# Mutating a minibinder against a Paenibacillus cyclic nucleotide-binding domain-containing protein

The target was a cyclic nucleotide-binding domain-containing protein from Paenibacillus.

Target sequence: MPKQRQLIEPSDFERMRVFQQPISIFLQGELIGENVIIQSHDEELVLSTIGEWYVKANCQFLSKR

Starting binder: MREEVRELIIEILEVIAEAPDPREATRAYRTFQRATAGYREMSPRELLESLRRFFEEFADFMAREAALDEVFERLLEALEEEESQ

A model of the two together, with the target as the first chain:
Amino acid sequence: MPKQRQLIEPSDFERMRVFQQPISIFLQGELIGENVIIQSHDEELVLSTIGEWYVKANCQFLSKR
Amino acid sequence: MREEVRELIIEILEVIAEAPDPREATRAYRTFQRATAGYREMSPRELLESLRRFFEEFADFMAREAALDEVFERLLEALEEEESQ
């Protein structure tokens, strides 16, 4: 069974955004976002649909599938 | 205002994320996210009030992170300048 997939490339983030798929976000190994839906993203940032800022350089972004 | 404020918010999150205690870092990060969640809809005054509450809640954390204190003060100054207009 495959583990959660890490979002790395812009297309990984765009796929999750377009299909409104939930992601898990970790900071220093701690879960800081569960079932987060991406509203927008760019080179530095992921913005959730509820206005949460996640700086890409400091976080790991994982999809469940 | 928006560009500078955005850059300062990102810088603050980066500094918080590098704090040595992961539990403190994640709590501060999440609280700051909540304080700035309405950034696009908030007036400078509203954002200042939200950030001052963050500062009060995390004063001890801010005191231990010298880089954070400097960046946070720059953000407050930028917002106060915008409000005075």

All structures and binding outcomes here were computational predictions, and none was measured.

Variant 1. R6Q+L13M changed binder R6, which formed salt bridges with target D42 and E44 and touched W53, and binder L13, which rested against target W53 and V55. Computed binding fell sharply. No reliable complex emerged, but removing the positive charge beside an acidic patch may have contributed.

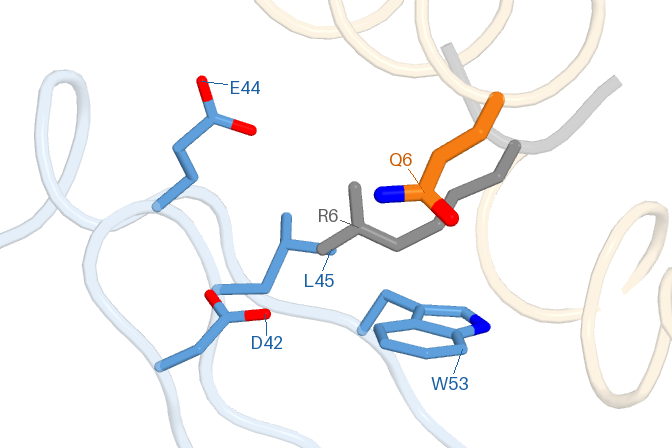
R6Q near target D42, E44 and W53, with the old side chain gray, the new one orange and target residues blue. Only one of the repeated predictions is pictured each time, with dashes for its possible hydrogen bonds; the description keeps to bonds found in a majority of the models.

Variant 2. A17N+P22Y+A37R altered both binding helices. Binder A17 sat against target L27 and N58, with a backbone hydrogen bond to Q28; binder P22 touched target Q28, and binder A37 met target G51. The predicted loss was large. The binder could not be placed with confidence, perhaps because the larger side chains crowded the interface.

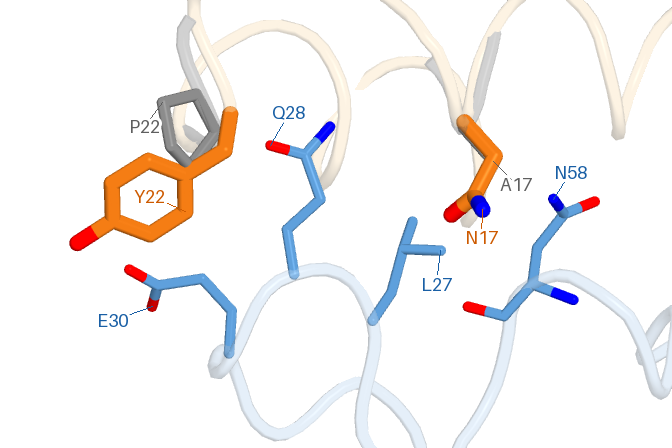
A17N and P22Y, overlaid on the earlier design's pose, near target L27, Q28, E30 and N58.

Variant 3. A17P+E18Y+A37E replaced the same alanines, plus binder E18, which grazed target Q28 and N58. It was predicted to be strongly deleterious. Its contacts were uncertain, though proline at 17 could have distorted the end of the first helix.

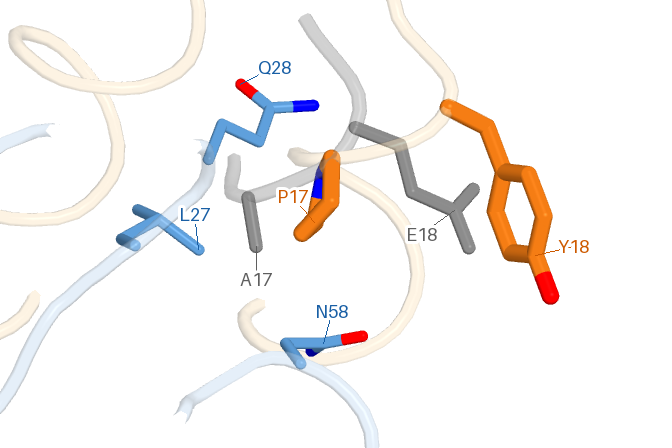
A17P and E18Y beside target L27, Q28 and N58.

Variant 4. E14W+Y29N changed binder E14, which leaned on target V55, and binder Y29, which contacted target L27 and I32 and hydrogen-bonded to the V55 backbone. Computed binding dropped steeply, leaving no dependable pose. Asparagine probably lacked tyrosine's reach and nonpolar surface, although the bulky tryptophan may also have mattered.

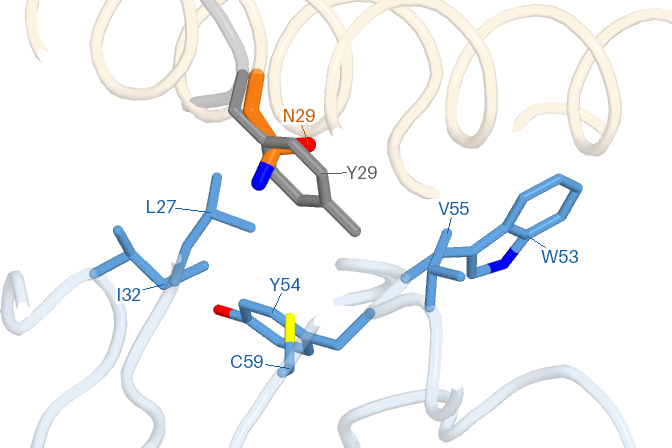
Y29N among target L27, I32, W53 and V55.

Variant 5. A17Y alone replaced the alanine tucked against target L27, Q28 and N58. This brought a large predicted loss, with no convincing bound arrangement. The likeliest reading was that an aromatic ring did not fit there.

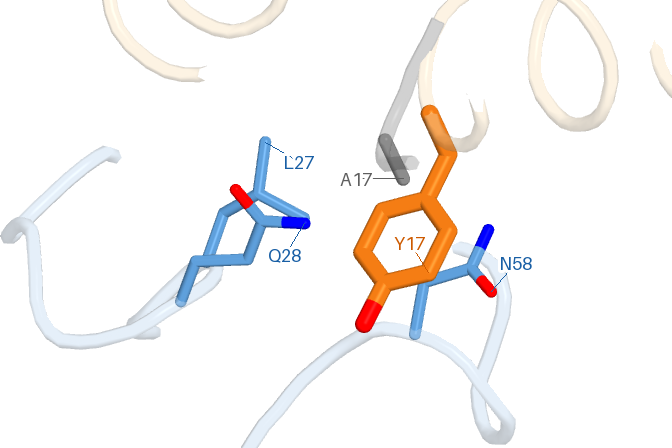
A17Y with target L27, Q28 and N58.

Variant 6. E18V+A37S changed the glutamate skimming target Q28 and N58 and the alanine against target G51. It was predicted to be neutral, so the start remained the best design so far. Both new residues only brushed the target. Binder A17 and Y29 gained hydrogen bonds, perhaps offsetting the loss of binder R6's salt bridges and binder I9's contact with target W53.

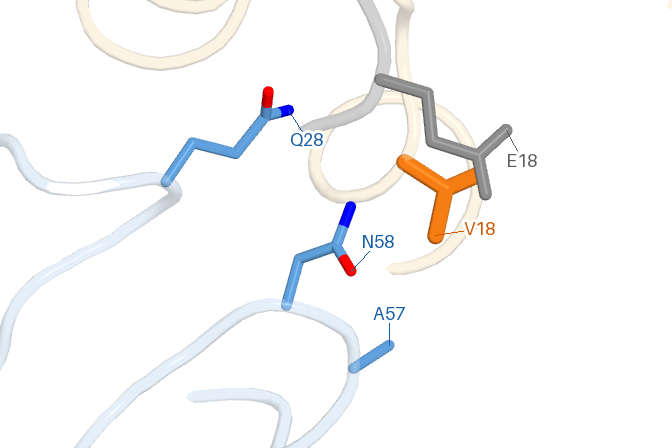
E18V beside target Q28, A57 and N58.

Variant 7. E14P+A17Y+R40E replaced binder residues that respectively touched target V55, nestled by target L27, Q28 and N58, and grazed target Q39 and L47. Computed binding went far down, and no trustworthy complex formed. A17Y had done that alone, and proline within a helix may have added strain.

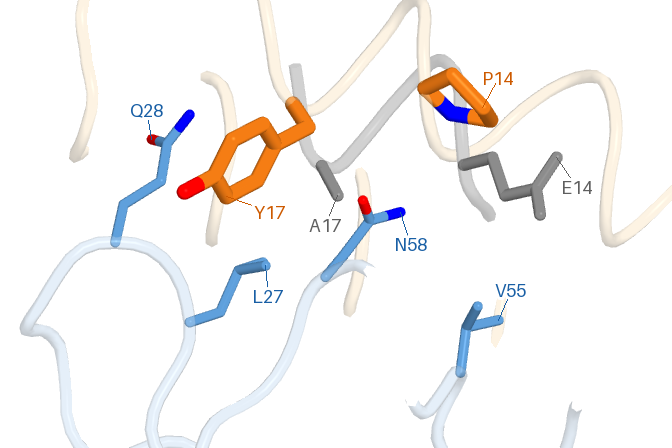
A17Y and E14P near target L27, Q28, V55 and N58.

Variant 8. R6K+L13M revisited the arginine paired with target D42 and E44 and the leucine on target W53 and V55. The predicted loss was large and the binding mode unresolved. Keeping the positive charge was not enough: either arginine's shape mattered, or L13M, shared with variant 1, was harmful.

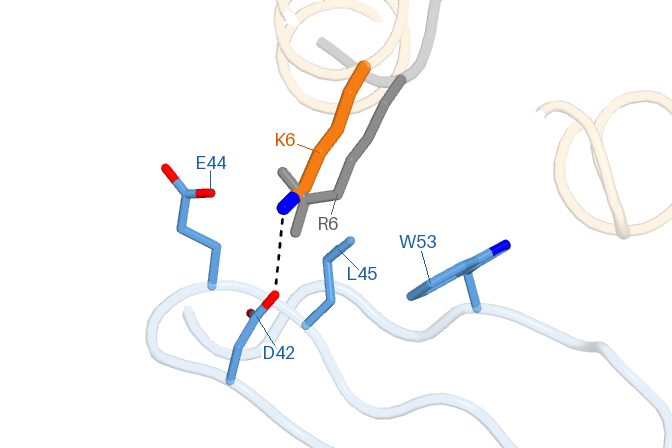
R6K facing target D42, E44, L45 and W53.

Variant 9. L13Y+R30V changed that same leucine and binder R30, which lay against target I32. It was predicted to be deleterious. Binder V30 still reached target I32, while binder Y13 kept target V55 but lost W53. That lost packing was a plausible cause, though neither mutation was tested alone.

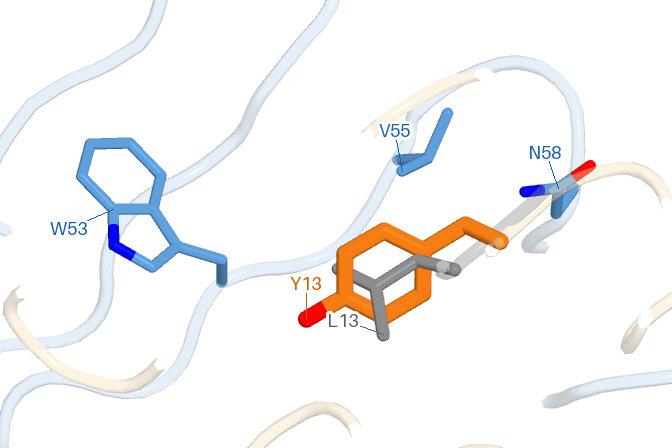
L13Y near target W53, V55 and N58.

Variant 10. A19P+T26V+Y29A altered binder A19, a loop residue with a backbone hydrogen bond to target Q28; binder T26, against target L27, E30 and I32; and binder Y29, spanning target L27, I32 and V55. Computed binding fell heavily, with no credible pose. Removing the tyrosine ring may have left a gap, consistent with variant 4, and proline may have reshaped the loop.

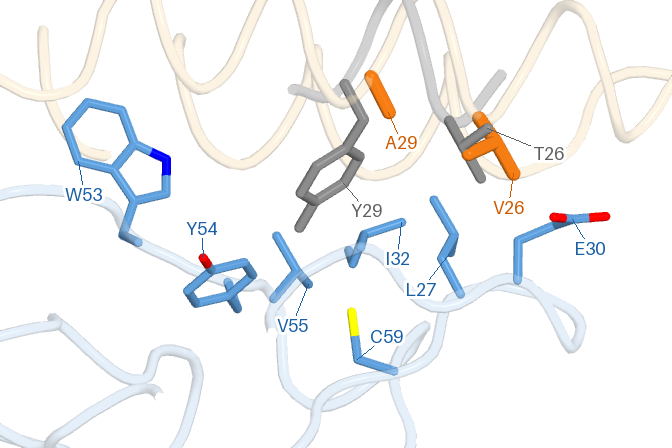
T26V and Y29A among target L27, E30, I32 and V55.

Variant 11. E14D+P22T+T26V changed the glutamate on target V55, the proline on target Q28 and the threonine on target L27, E30 and I32. It gave a predicted gain and became the best design so far. Binder D14 hydrogen-bonded to target N58, binder T22 hydrogen-bonded to target Q28 and reached E30, and binder V26 kept threonine's partners. The new polar contacts may have outweighed some lost packing on target W53 and L27, but no single mutation could be credited.

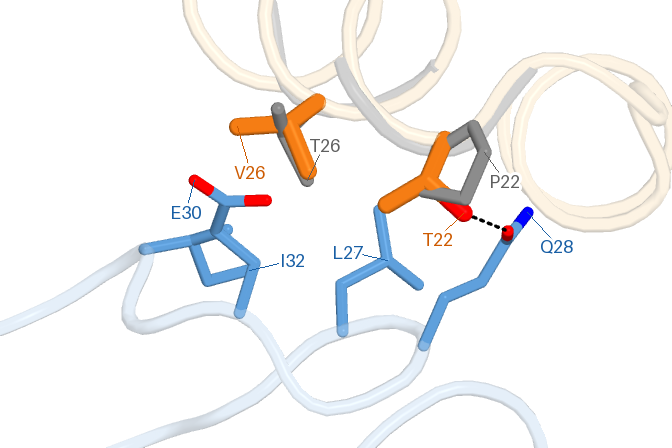
T26V and P22T against target L27, Q28, E30 and I32.

Variant 12. I9L swapped the binder isoleucine touching target W53 for its isomer. Computed binding went up, and the mutation was kept. Leucine still touched W53, which gained a hydrogen bond from binder T36 and lost contact with binder Y39. Moving the side chain's branch point probably let these neighbors settle differently around the ring.

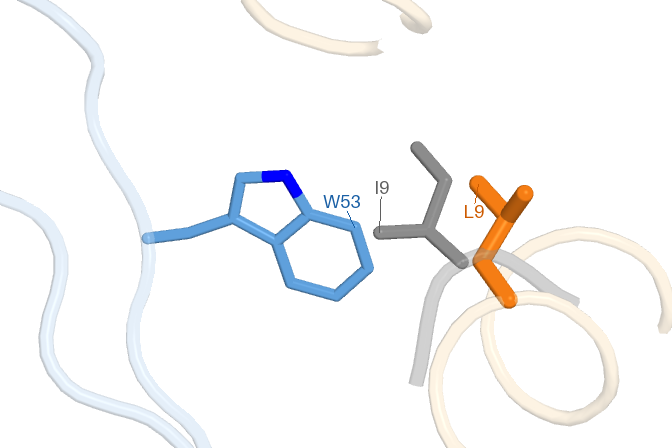
I9L beside target W53.

Variant 13. L13I+R40K changed the leucine on target W53 and V55, along with binder R40, which by then had no consistent target partner. The pair was predicted to be strongly deleterious. Binder I13 held target W53 but lost V55, and binder Y29 lost a hydrogen bond to target N58. Since binder K40 also lacked a steady contact, isoleucine's shape was the likelier cause.

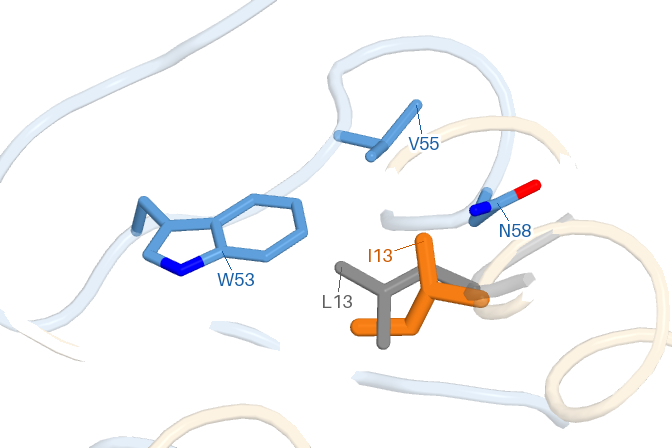
L13I near target W53, V55 and N58.

Variant 14. L13I+A25L+G38N changed that leucine again, plus binder A25, which skimmed target L27 and Q28, and binder G38, which skimmed target G51. A large predicted loss followed. Binder L25 reached target L27, but binder I13 again missed target V55, and binder A19 and T22 lost their hydrogen bonds to target Q28. The repetition cast further suspicion on L13I without isolating it.

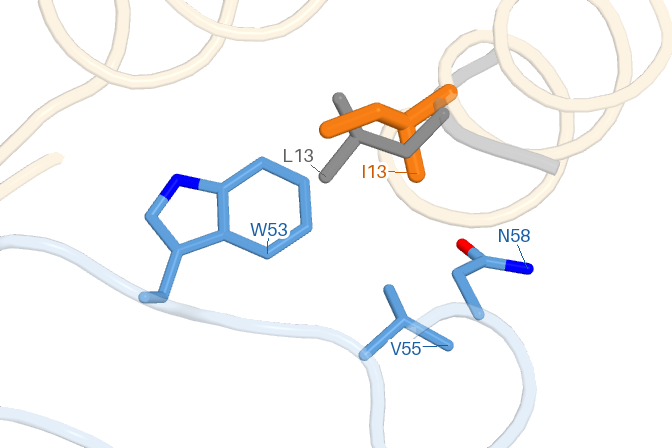
L13I in this variant, with target W53, V55 and N58.

Variant 15. T36V+Y39F removed the hydroxyls from binder T36, hydrogen-bonded to target W53, and binder Y39, which had no lasting target contact. It was predicted to be beneficial, and both mutations were carried forward. Both new side chains packed against W53, as did binder R6 and Q33. A more nonpolar surround seemingly suited the tryptophan, despite lost contacts with target L45 and binder E7 approaching the like-charged target E44.

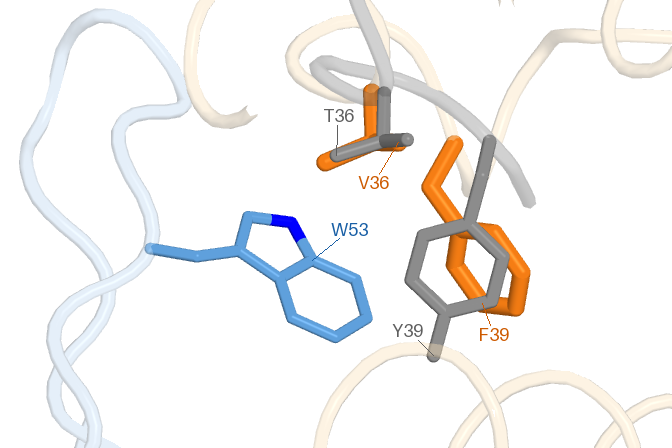
T36V and Y39F around target W53.

Variant 16. R30Y replaced the binder arginine that lay along target I32 and hydrogen-bonded to its backbone. Computed binding went down. Tyrosine made only glancing contact with I32, presumably because its rigid ring could not follow arginine's flexible path.

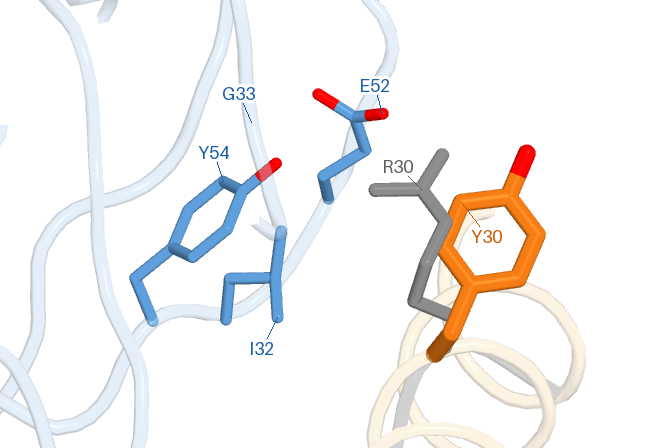
R30Y near target I32, G33, E52 and Y54.

Variant 17. I10W+A17L enlarged binder I10, which contacted target E44, W53 and V55, and binder A17, which met target Q28 and N58. The predicted loss was large, with no reliable placement. Crowding at 17 would fit the earlier variants, although tryptophan could also have interfered.

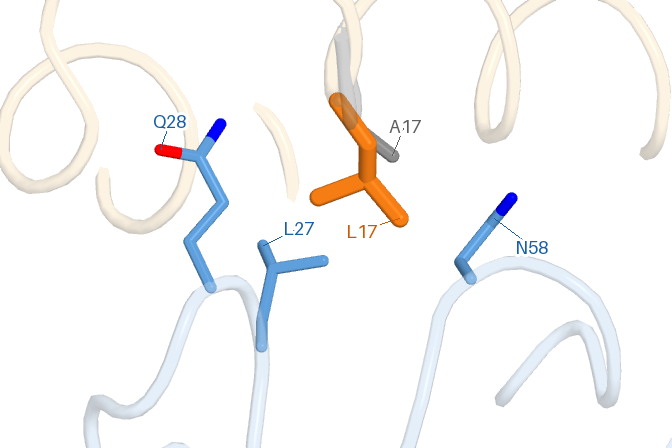
A17L, overlaid on the earlier design's pose, near target L27, Q28 and N58.

The best design overall was variant 15, which carried I9L+E14D+P22T+T26V+T36V+Y39F and showed a large predicted gain over the start.

Final binder: MREEVRELLIEILDVIAEAPDTREAVRAYRTFQRAVAGFREMSPRELLESLRRFFEEFADFMAREAALDEVFERLLEALEEEESQ

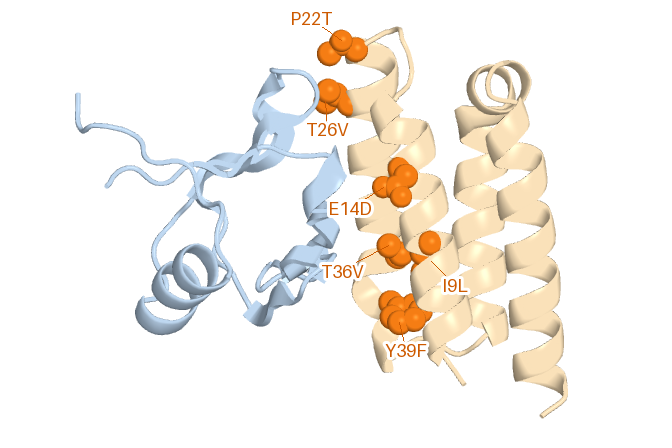
The final complex, with the target pale blue, the binder pale orange and side chains that differ from the start as orange spheres.

For this target, the predictions favored a largely nonpolar cradle around its W53, built from binder L9, I10, L13, V36 and F39, with I10 and L13 also reaching target V55. Nearby, they favored a compact valine at binder position 26 against target I32, and a tyrosine at 29 that covered target L27 and I32 while hydrogen-bonding to V55 and N58.

Around that core, the favored design used short polar side chains, binder D14 and T22, to hydrogen-bond to target N58 and Q28. The longer binder R30 and Q33 reached the target backbone at I32 and W53. Binder R6 paired with target D42 and E44, although one neutral variant did without those salt bridges.

The predictions most directly disfavored tyrosine at binder positions 17 and 30. Every variant that replaced binder A17, L13, Y29 or R6 also lost computed binding, though mostly alongside other mutations. They therefore favored keeping position 17 small, retaining the ring at 29 and treating even conservative swaps at 6 and 13 with caution.